# Refining a nanobody against ribonuclease VapC

The starting design is a nanobody that sits on a mostly helical face of the bacterial ribonuclease VapC.

Target sequence: MNYLLDTNVISELVAEQPSQKVVEWIDTLTDERIYLSAITIGELKKGIEKLPASQRKELLREWLTEELLIRFAGRILSIDTAVMLTWGQLTATLEQRGRKLPAMNSLIVALALQGGFTLVTRNAADFRDTGVTVLNPWL

Starting binder: EVQLVESGGGLVQPGRSLTLSCAASGFTSFTGAYGWYRQAPGKQRELVAAIIVRRTDYADSVKGRFTISRDNAKNSIYLQMNSLRPEDTALYYCAASRLFGSPAYWGQGTQVTVSS

This is the structural model for those sequences.
Amino acid sequence: MNYLLDTNVISELVAEQPSQKVVEWIDTLTDERIYLSAITIGELKKGIEKLPASQRKELLREWLTEELLIRFAGRILSIDTAVMLTWGQLTATLEQRGRKLPAMNSLIVALALQGGFTLVTRNAADFRDTGVTVLNPWL
Amino acid sequence: EVQLVESGGGLVQPGRSLTLSCAASGFTSFTGAYGWYRQAPGKQRELVAAIIVRRTDYADSVKGRFTISRDNAKNSIYLQMNSLRPEDTALYYCAASRLFGSPAYWGQGTQVTVSS
Repeated sequence: MNYLLDTNVISELVAEQPSQKVVEWIDTLTDERIYLSAITIGELKKGIEKLPASQRKELLREWLTEELLIRFAGRILSIDTAVMLTWGQLTATLEQRGRKLPAMNSLIVALALQGGFTLVTRNAADFRDTGVTVLNPWL
Repeated sequence: EVQLVESGGGLVQPGRSLTLSCAASGFTSFTGAYGWYRQAPGKQRELVAAIIVRRTDYADSVKGRFTISRDNAKNSIYLQMNSLRPEDTALYYCAASRLFGSPAYWGQGTQVTVSS
């Protein structure tokens, strides 16, 4: 079973007091099972750059480039033409049912569907009826 | 889960050097902080050296004598101990944590004994 982490999972894992349930869940896994998206990399960079100047901000900058990107090399999913074709199919189907997802959510779903991943997120309800398998490690 | 296995301890004479190693395994993608701790008989465990991403910090008692380092390719953490003193005698533990917060994972320890 391979997992695609939504940004909120990674934010939790680098928090000062992370949920014990999330930590326990991730600790059952091995590194090769876990994937990230390029969307998550962008969201993490944005969140870090918005922080006020501090040693915490500088440490997170270093962690992103010297730890996360290096450790996940080969396991960061890109948004390419195949993903965008999946995205087009997905969003058309959802809109025909009267359902609209925020663009970032629908892109993450497209990545998960294209690669056959279980999407891991705090917000499982946001992804209901999209066809993606969802896991909420907070529960 | 993260597992830590220390090695390299032993009996050495004062003034000599020793290198401790710590091999990390399991899910290590989100462990960005590592440390060496020591506990002498009848004393509390104390931080000796820490490395967080690429930043290092040392207890005052070991500054200039001990060096912590990482080898990401081997997923290993080292403590180079130079100019050893009898008061460095202790059980040395490798510890790991998420980027922030207290150590969450501990090895079983390796004994260092410094005596004539």

In the binder's CDR1 loop, F30 lies among target L5, I10, L13, W63, L68 and F72, while binder T28 and S29 hydrogen-bond to target D31. CDR2 forms salt bridges with target E62 and E66, and CDR3 rests against target V23, L59 and W63. Numbering runs sequentially along each chain and follows no antibody scheme.

The structures, and whether a mutation strengthens, weakens or preserves binding, are computed rather than measured.

## Candidate 1

The binder bearing G to A at position 101 is predicted to stick about as well as the starting design. Neither residue makes a lasting target contact from this CDR3 position, and the start remains the current lead.

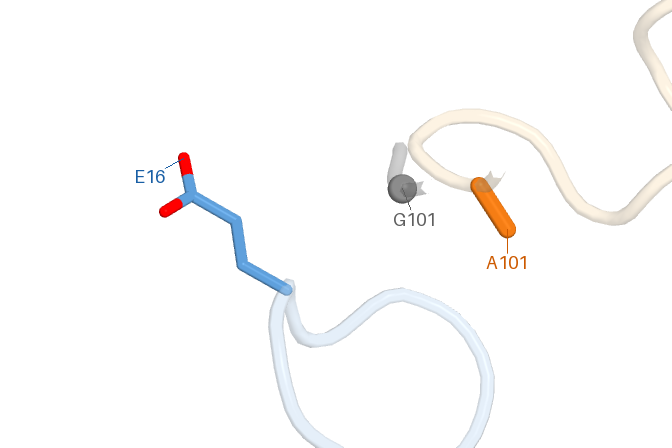
G to A at position 101 near target E16, with the old side chain gray, the new one orange and target residues blue. Here and below, any dashes link polar atoms that lie close in one sampled model; the text counts only contacts that most of the models share.

## Candidate 2

For T to Y at position 31, Y to D at position 34 and G to H at position 101, the predicted binding outlook is negative. Binder Y31 gains a hydrogen bond to target D27, and binder H101 bonds to the backbone of target L13 and A15. However, binder F27 loses target I26 and D31, so the new bonds may come at the expense of existing packing.

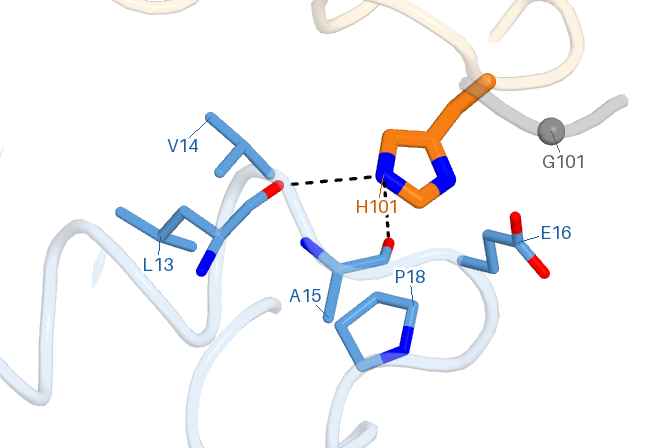
G to H at position 101, with target L13, A15, E16 and P18.

## Candidate 3

The predicted effect of I to V at position 52 and R to Y at position 98 is positive. Binder V52 still touches target L59. In CDR3, Y98 keeps the contact with target V23 and adds L13, suggesting that a ring suits this nonpolar patch, although neither mutation is tested alone. Both enter the current lead.

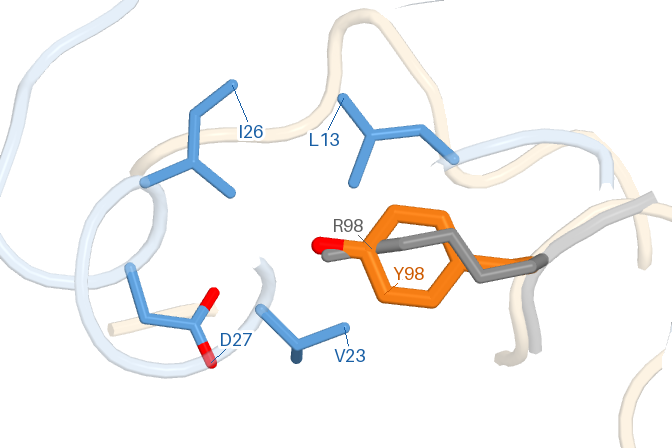
R to Y at position 98, with target L13 and V23.

## Candidate 4

With L to M at position 99, predicted affinity decreases. Both side chains lie against target L59 and W63, so the contacts do not explain the loss.

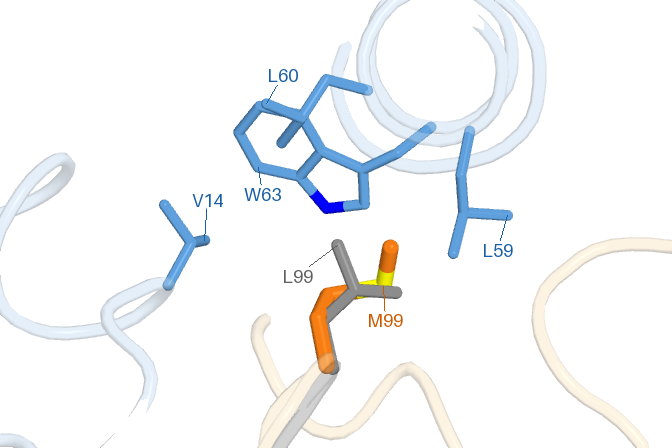
L to M at position 99, with target L59, L60 and W63.

## Candidate 5

Combining V to I at position 53, R to G at position 54 and Y to R at position 98 produces far looser predicted binding. Glycine removes a CDR2 salt bridge to target E66, binder I53 loses target L59 and E62, and binder R98 trades target L13 for a salt bridge with D27. The accumulated losses plausibly outweigh that new charge pair.

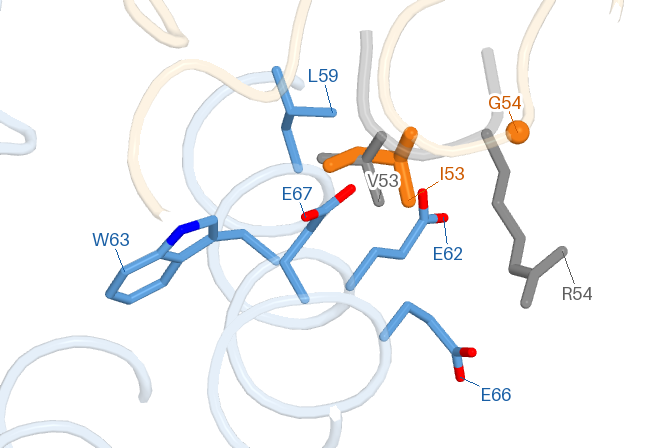
V to I at position 53 and R to G at position 54, with target W63, E66 and E67.

## Candidate 6

Introducing F to R at position 30 and R to M at position 55 strongly disfavors modelled binding. Binder R30 leaves the hydrophobic pocket that held phenylalanine and pairs with target D31, close to the like charge of target R71. In CDR2, neutral M55 cannot keep the salt bridge to target E62. Either loss could be costly.

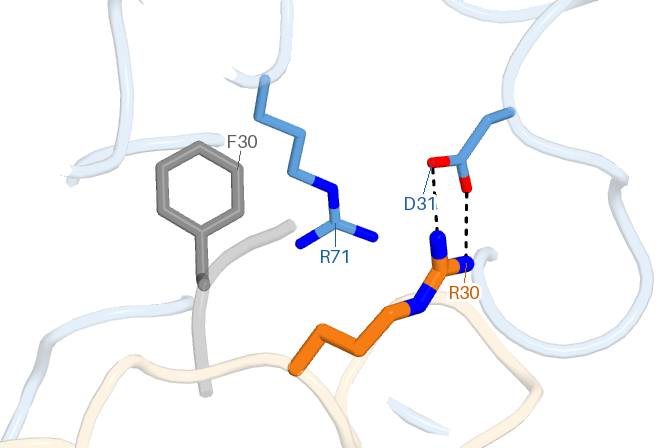
F to R at position 30 near target D31 and R71, with the old binder laid onto the new pose.

## Candidate 7

The binder bearing F to G at position 30, F to Y at position 100 and Y to H at position 105 is expected to stick worse than the current lead. Glycine has no side chain to fill the pocket, and binder H105 only grazes target D27. A new hydrogen bond from binder Y100 to target R56 apparently cannot compensate.

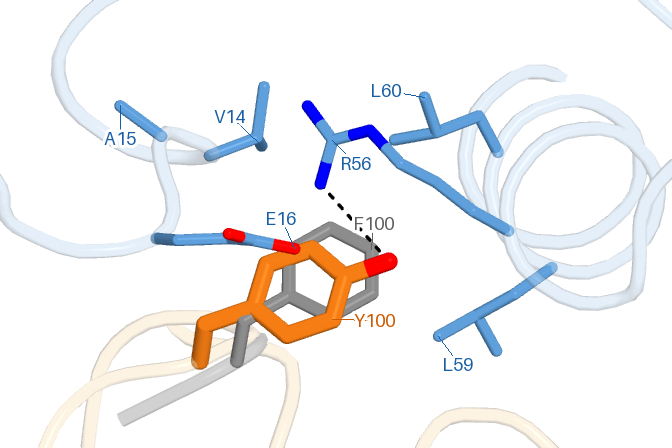
F to Y at position 100, with target E16, R56 and L59.

## Candidate 8

For S to T at position 29 and Y to L at position 105, the computed outlook is negative. Binder T29 gives up target D31 and F72 for a backbone hydrogen bond to target R71. Binder L105, lacking tyrosine's hydroxyl and reach, loses target D27. Both changes may loosen the polar rim of the site.

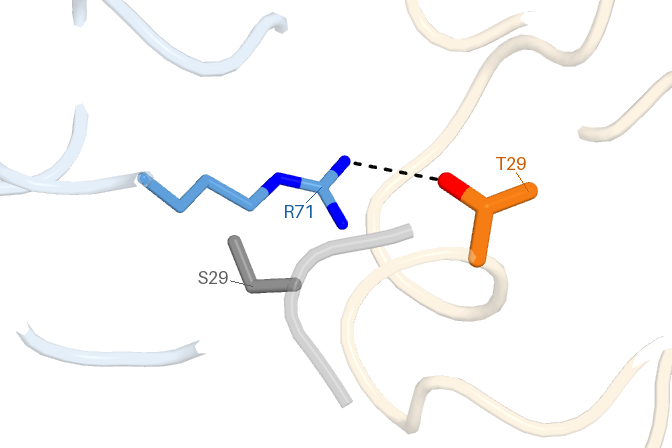
S to T at position 29 near target R71, with the old binder laid onto the new pose.

## Candidate 9

The modelled effect of S to D at position 29 is negative. Aspartate gains a salt bridge to target R75 but puts a negative charge beside target D31, which serine had hydrogen-bonded. Binder T28 also loses its bonds to that residue, consistent with repulsion disturbing the loop.

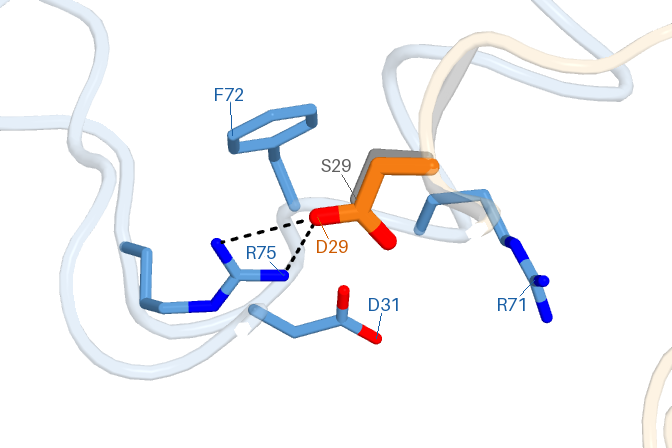
S to D at position 29, with target D31, F72 and R75.

## Candidate 10

With G to A at position 32, predicted affinity increases. Alanine only brushes target W63 and E67, and binder F30 loses target W63, but binder S29 and T31 gain hydrogen bonds to target R75 and R71, respectively. Being less flexible than glycine, alanine may steady CDR1. It joins the current lead.

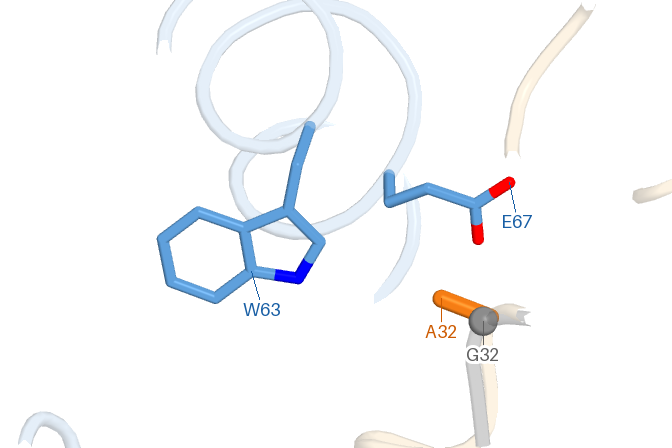
G to A at position 32, with target W63 and E67.

## Candidate 11

Combining F to L at position 30, L to N at position 99 and Y to D at position 105 produces far looser predicted binding. No reliable pose emerges, so the new contacts are unknown. Possible causes are a smaller residue for the pocket, a polar one where leucine met target L59, L60 and W63, and an acid where tyrosine met target D27.

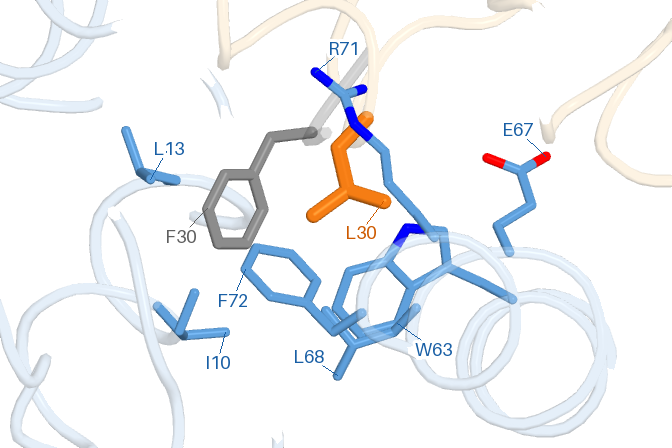
F to L at position 30, with target I10, L13, L68 and F72.

## Candidate 12

On its own, F to R at position 30 strongly disfavors predicted binding. Arginine touches target L13 and I26 and pairs with D27, but abandons target L5, I10, L68 and F72. A salt bridge seems a poor substitute for a buried aromatic ring.

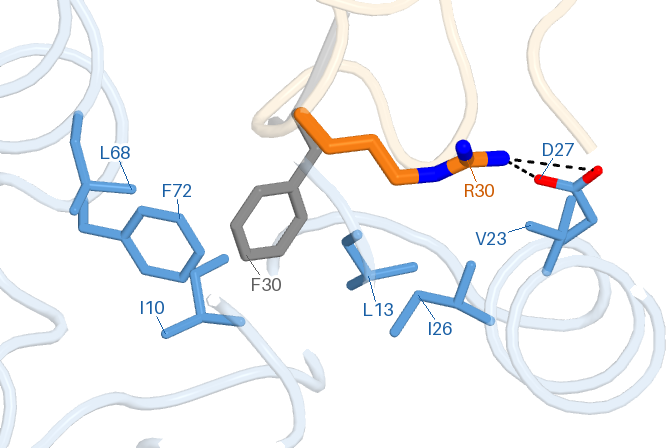
F to R at position 30, with target L13, I26 and D27.

## Candidate 13

The binder bearing F to H at position 27 and V to R at position 53 is predicted to stick far worse. It cannot be placed with confidence. In the current lead, F27 lies against target I26, L29 and I34, and binder V53 against target L59 and W63, so both sites may resist polar replacements.

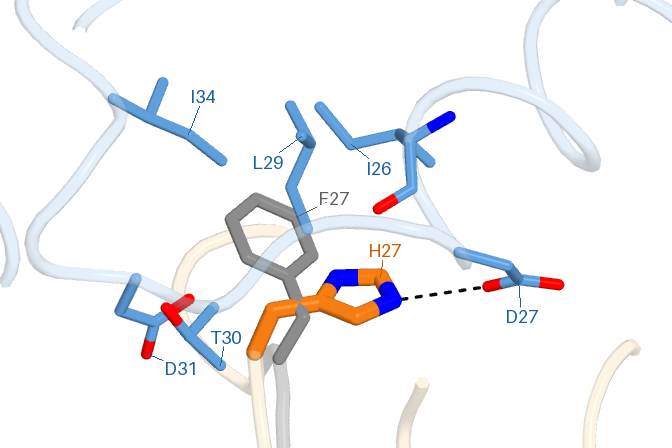
F to H at position 27, with target I26, L29 and I34.

## Candidate 14

For S to F at position 29, the predicted outlook is negative. The ring rests against target D31, R71 and F72 but sacrifices serine's hydrogen bonds to target D31 and R75. Binder T28, T31 and Y34 also lose hydrogen bonds, a cost the added packing apparently does not repay.

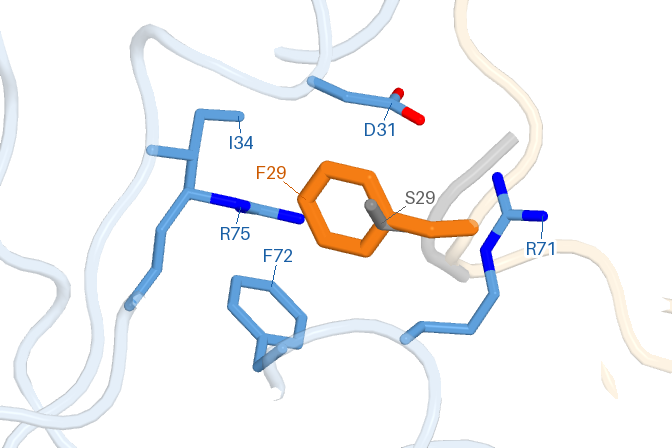
S to F at position 29, with target D31, R71 and F72.

## Candidate 15

The computed effect of T replacing the aromatic residue, F to T at position 30, is strongly negative. No dependable pose is found, but threonine is probably too small and polar to span the pocket lined by target L5, I10 and L68.

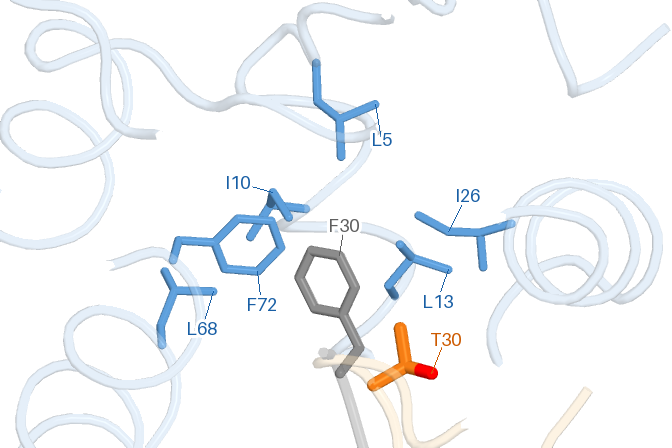
F to T at position 30, with target L5, I10, L13, L68 and F72.

## Candidate 16

With F to L at position 27 and V to I at position 52, predicted affinity decreases. Binder I52 keeps target L59, whereas binder L27 loses the ring's hold on target I26, L29, T30, D31 and I34. Leucine's shorter reach is a plausible cause, though the mutations are not separated.

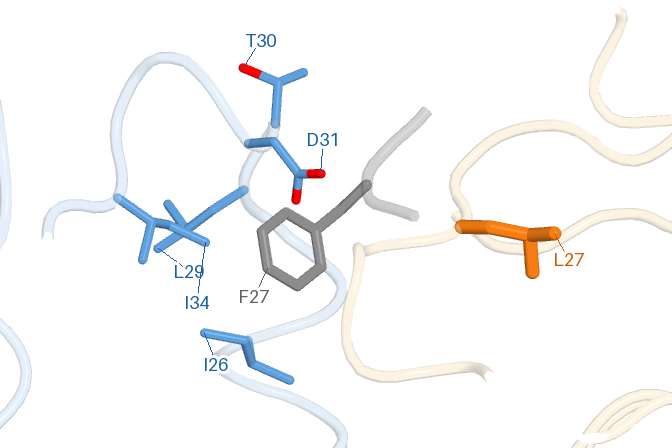
F to L at position 27, with target I26, L29 and I34.

## Candidate 17

Combining S to F at position 29, T to L at position 31 and R to K at position 54 produces tighter predicted binding. Binder F29 exchanges serine's hydrogen bonds for packing across target E32, R71, F72 and R75. Binder L31 lightly touches target E67 and R71, and binder K54 forms a salt bridge with target E66, where the current lead's arginine only packs. Since F29 alone is unfavorable, its companions may either reposition it or outweigh its cost. All three are kept.

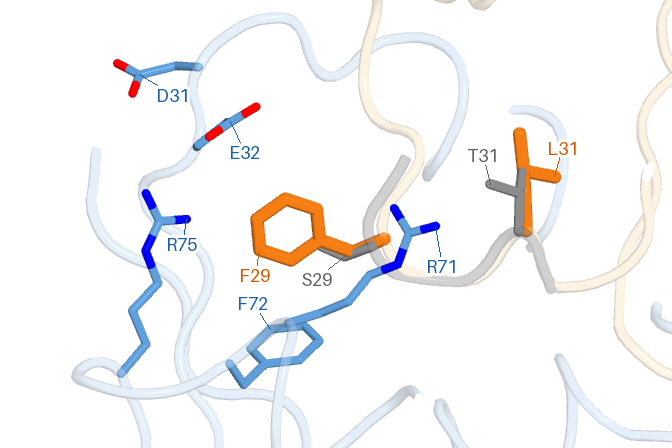
S to F at position 29 and T to L at position 31, with target E32, R71, F72 and R75.

## The resulting design

Candidate 17 is the best overall and is predicted to bind far better than the start. It carries the new residues F29, L31, A32, V52, K54 and Y98.

Final binder: EVQLVESGGGLVQPGRSLTLSCAASGFTFFLAAYGWYRQAPGKQRELVAAIVVKRTDYADSVKGRFTISRDNAKNSIYLQMNSLRPEDTALYYCAASYLFGSPAYWGQGTQVTVSS

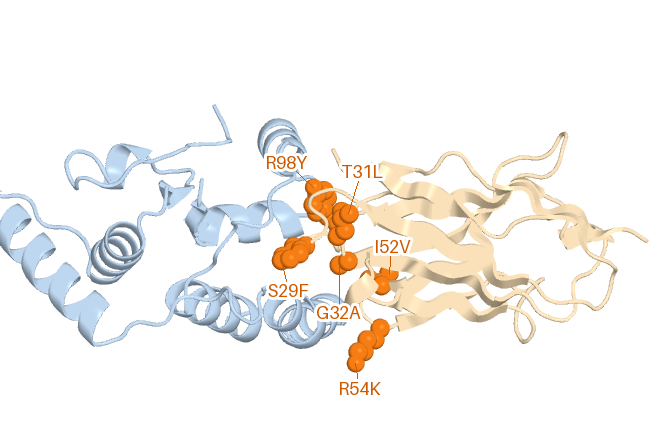
The final complex, with the target pale blue, the binder pale orange and side chains that differ from the start as orange spheres.

## What this target wants

The predictions favor aromatic anchors in CDR1: above all F30, in the pocket formed by target L5, I10, L13, L68 and F72, and probably F27, against target I26, L29 and I34. Binder V52, V53, L99 and F100 supply nonpolar cover around target L59, while binder Y98 spans target L13 and V23.

Around this core, the favored designs keep positive side chains at binder positions 54 and 55 for target E66 and E62, tyrosine at position 105 beside target D27, and alanine at position 32. Binder position 29 depends on context, with phenylalanine appearing in an improved design only alongside L31 and K54.

The predictions argue against small or charged residues at position 30, methionine at position 99, an acid beside target D31, and giving up buried hydrophobic packing to gain a polar contact.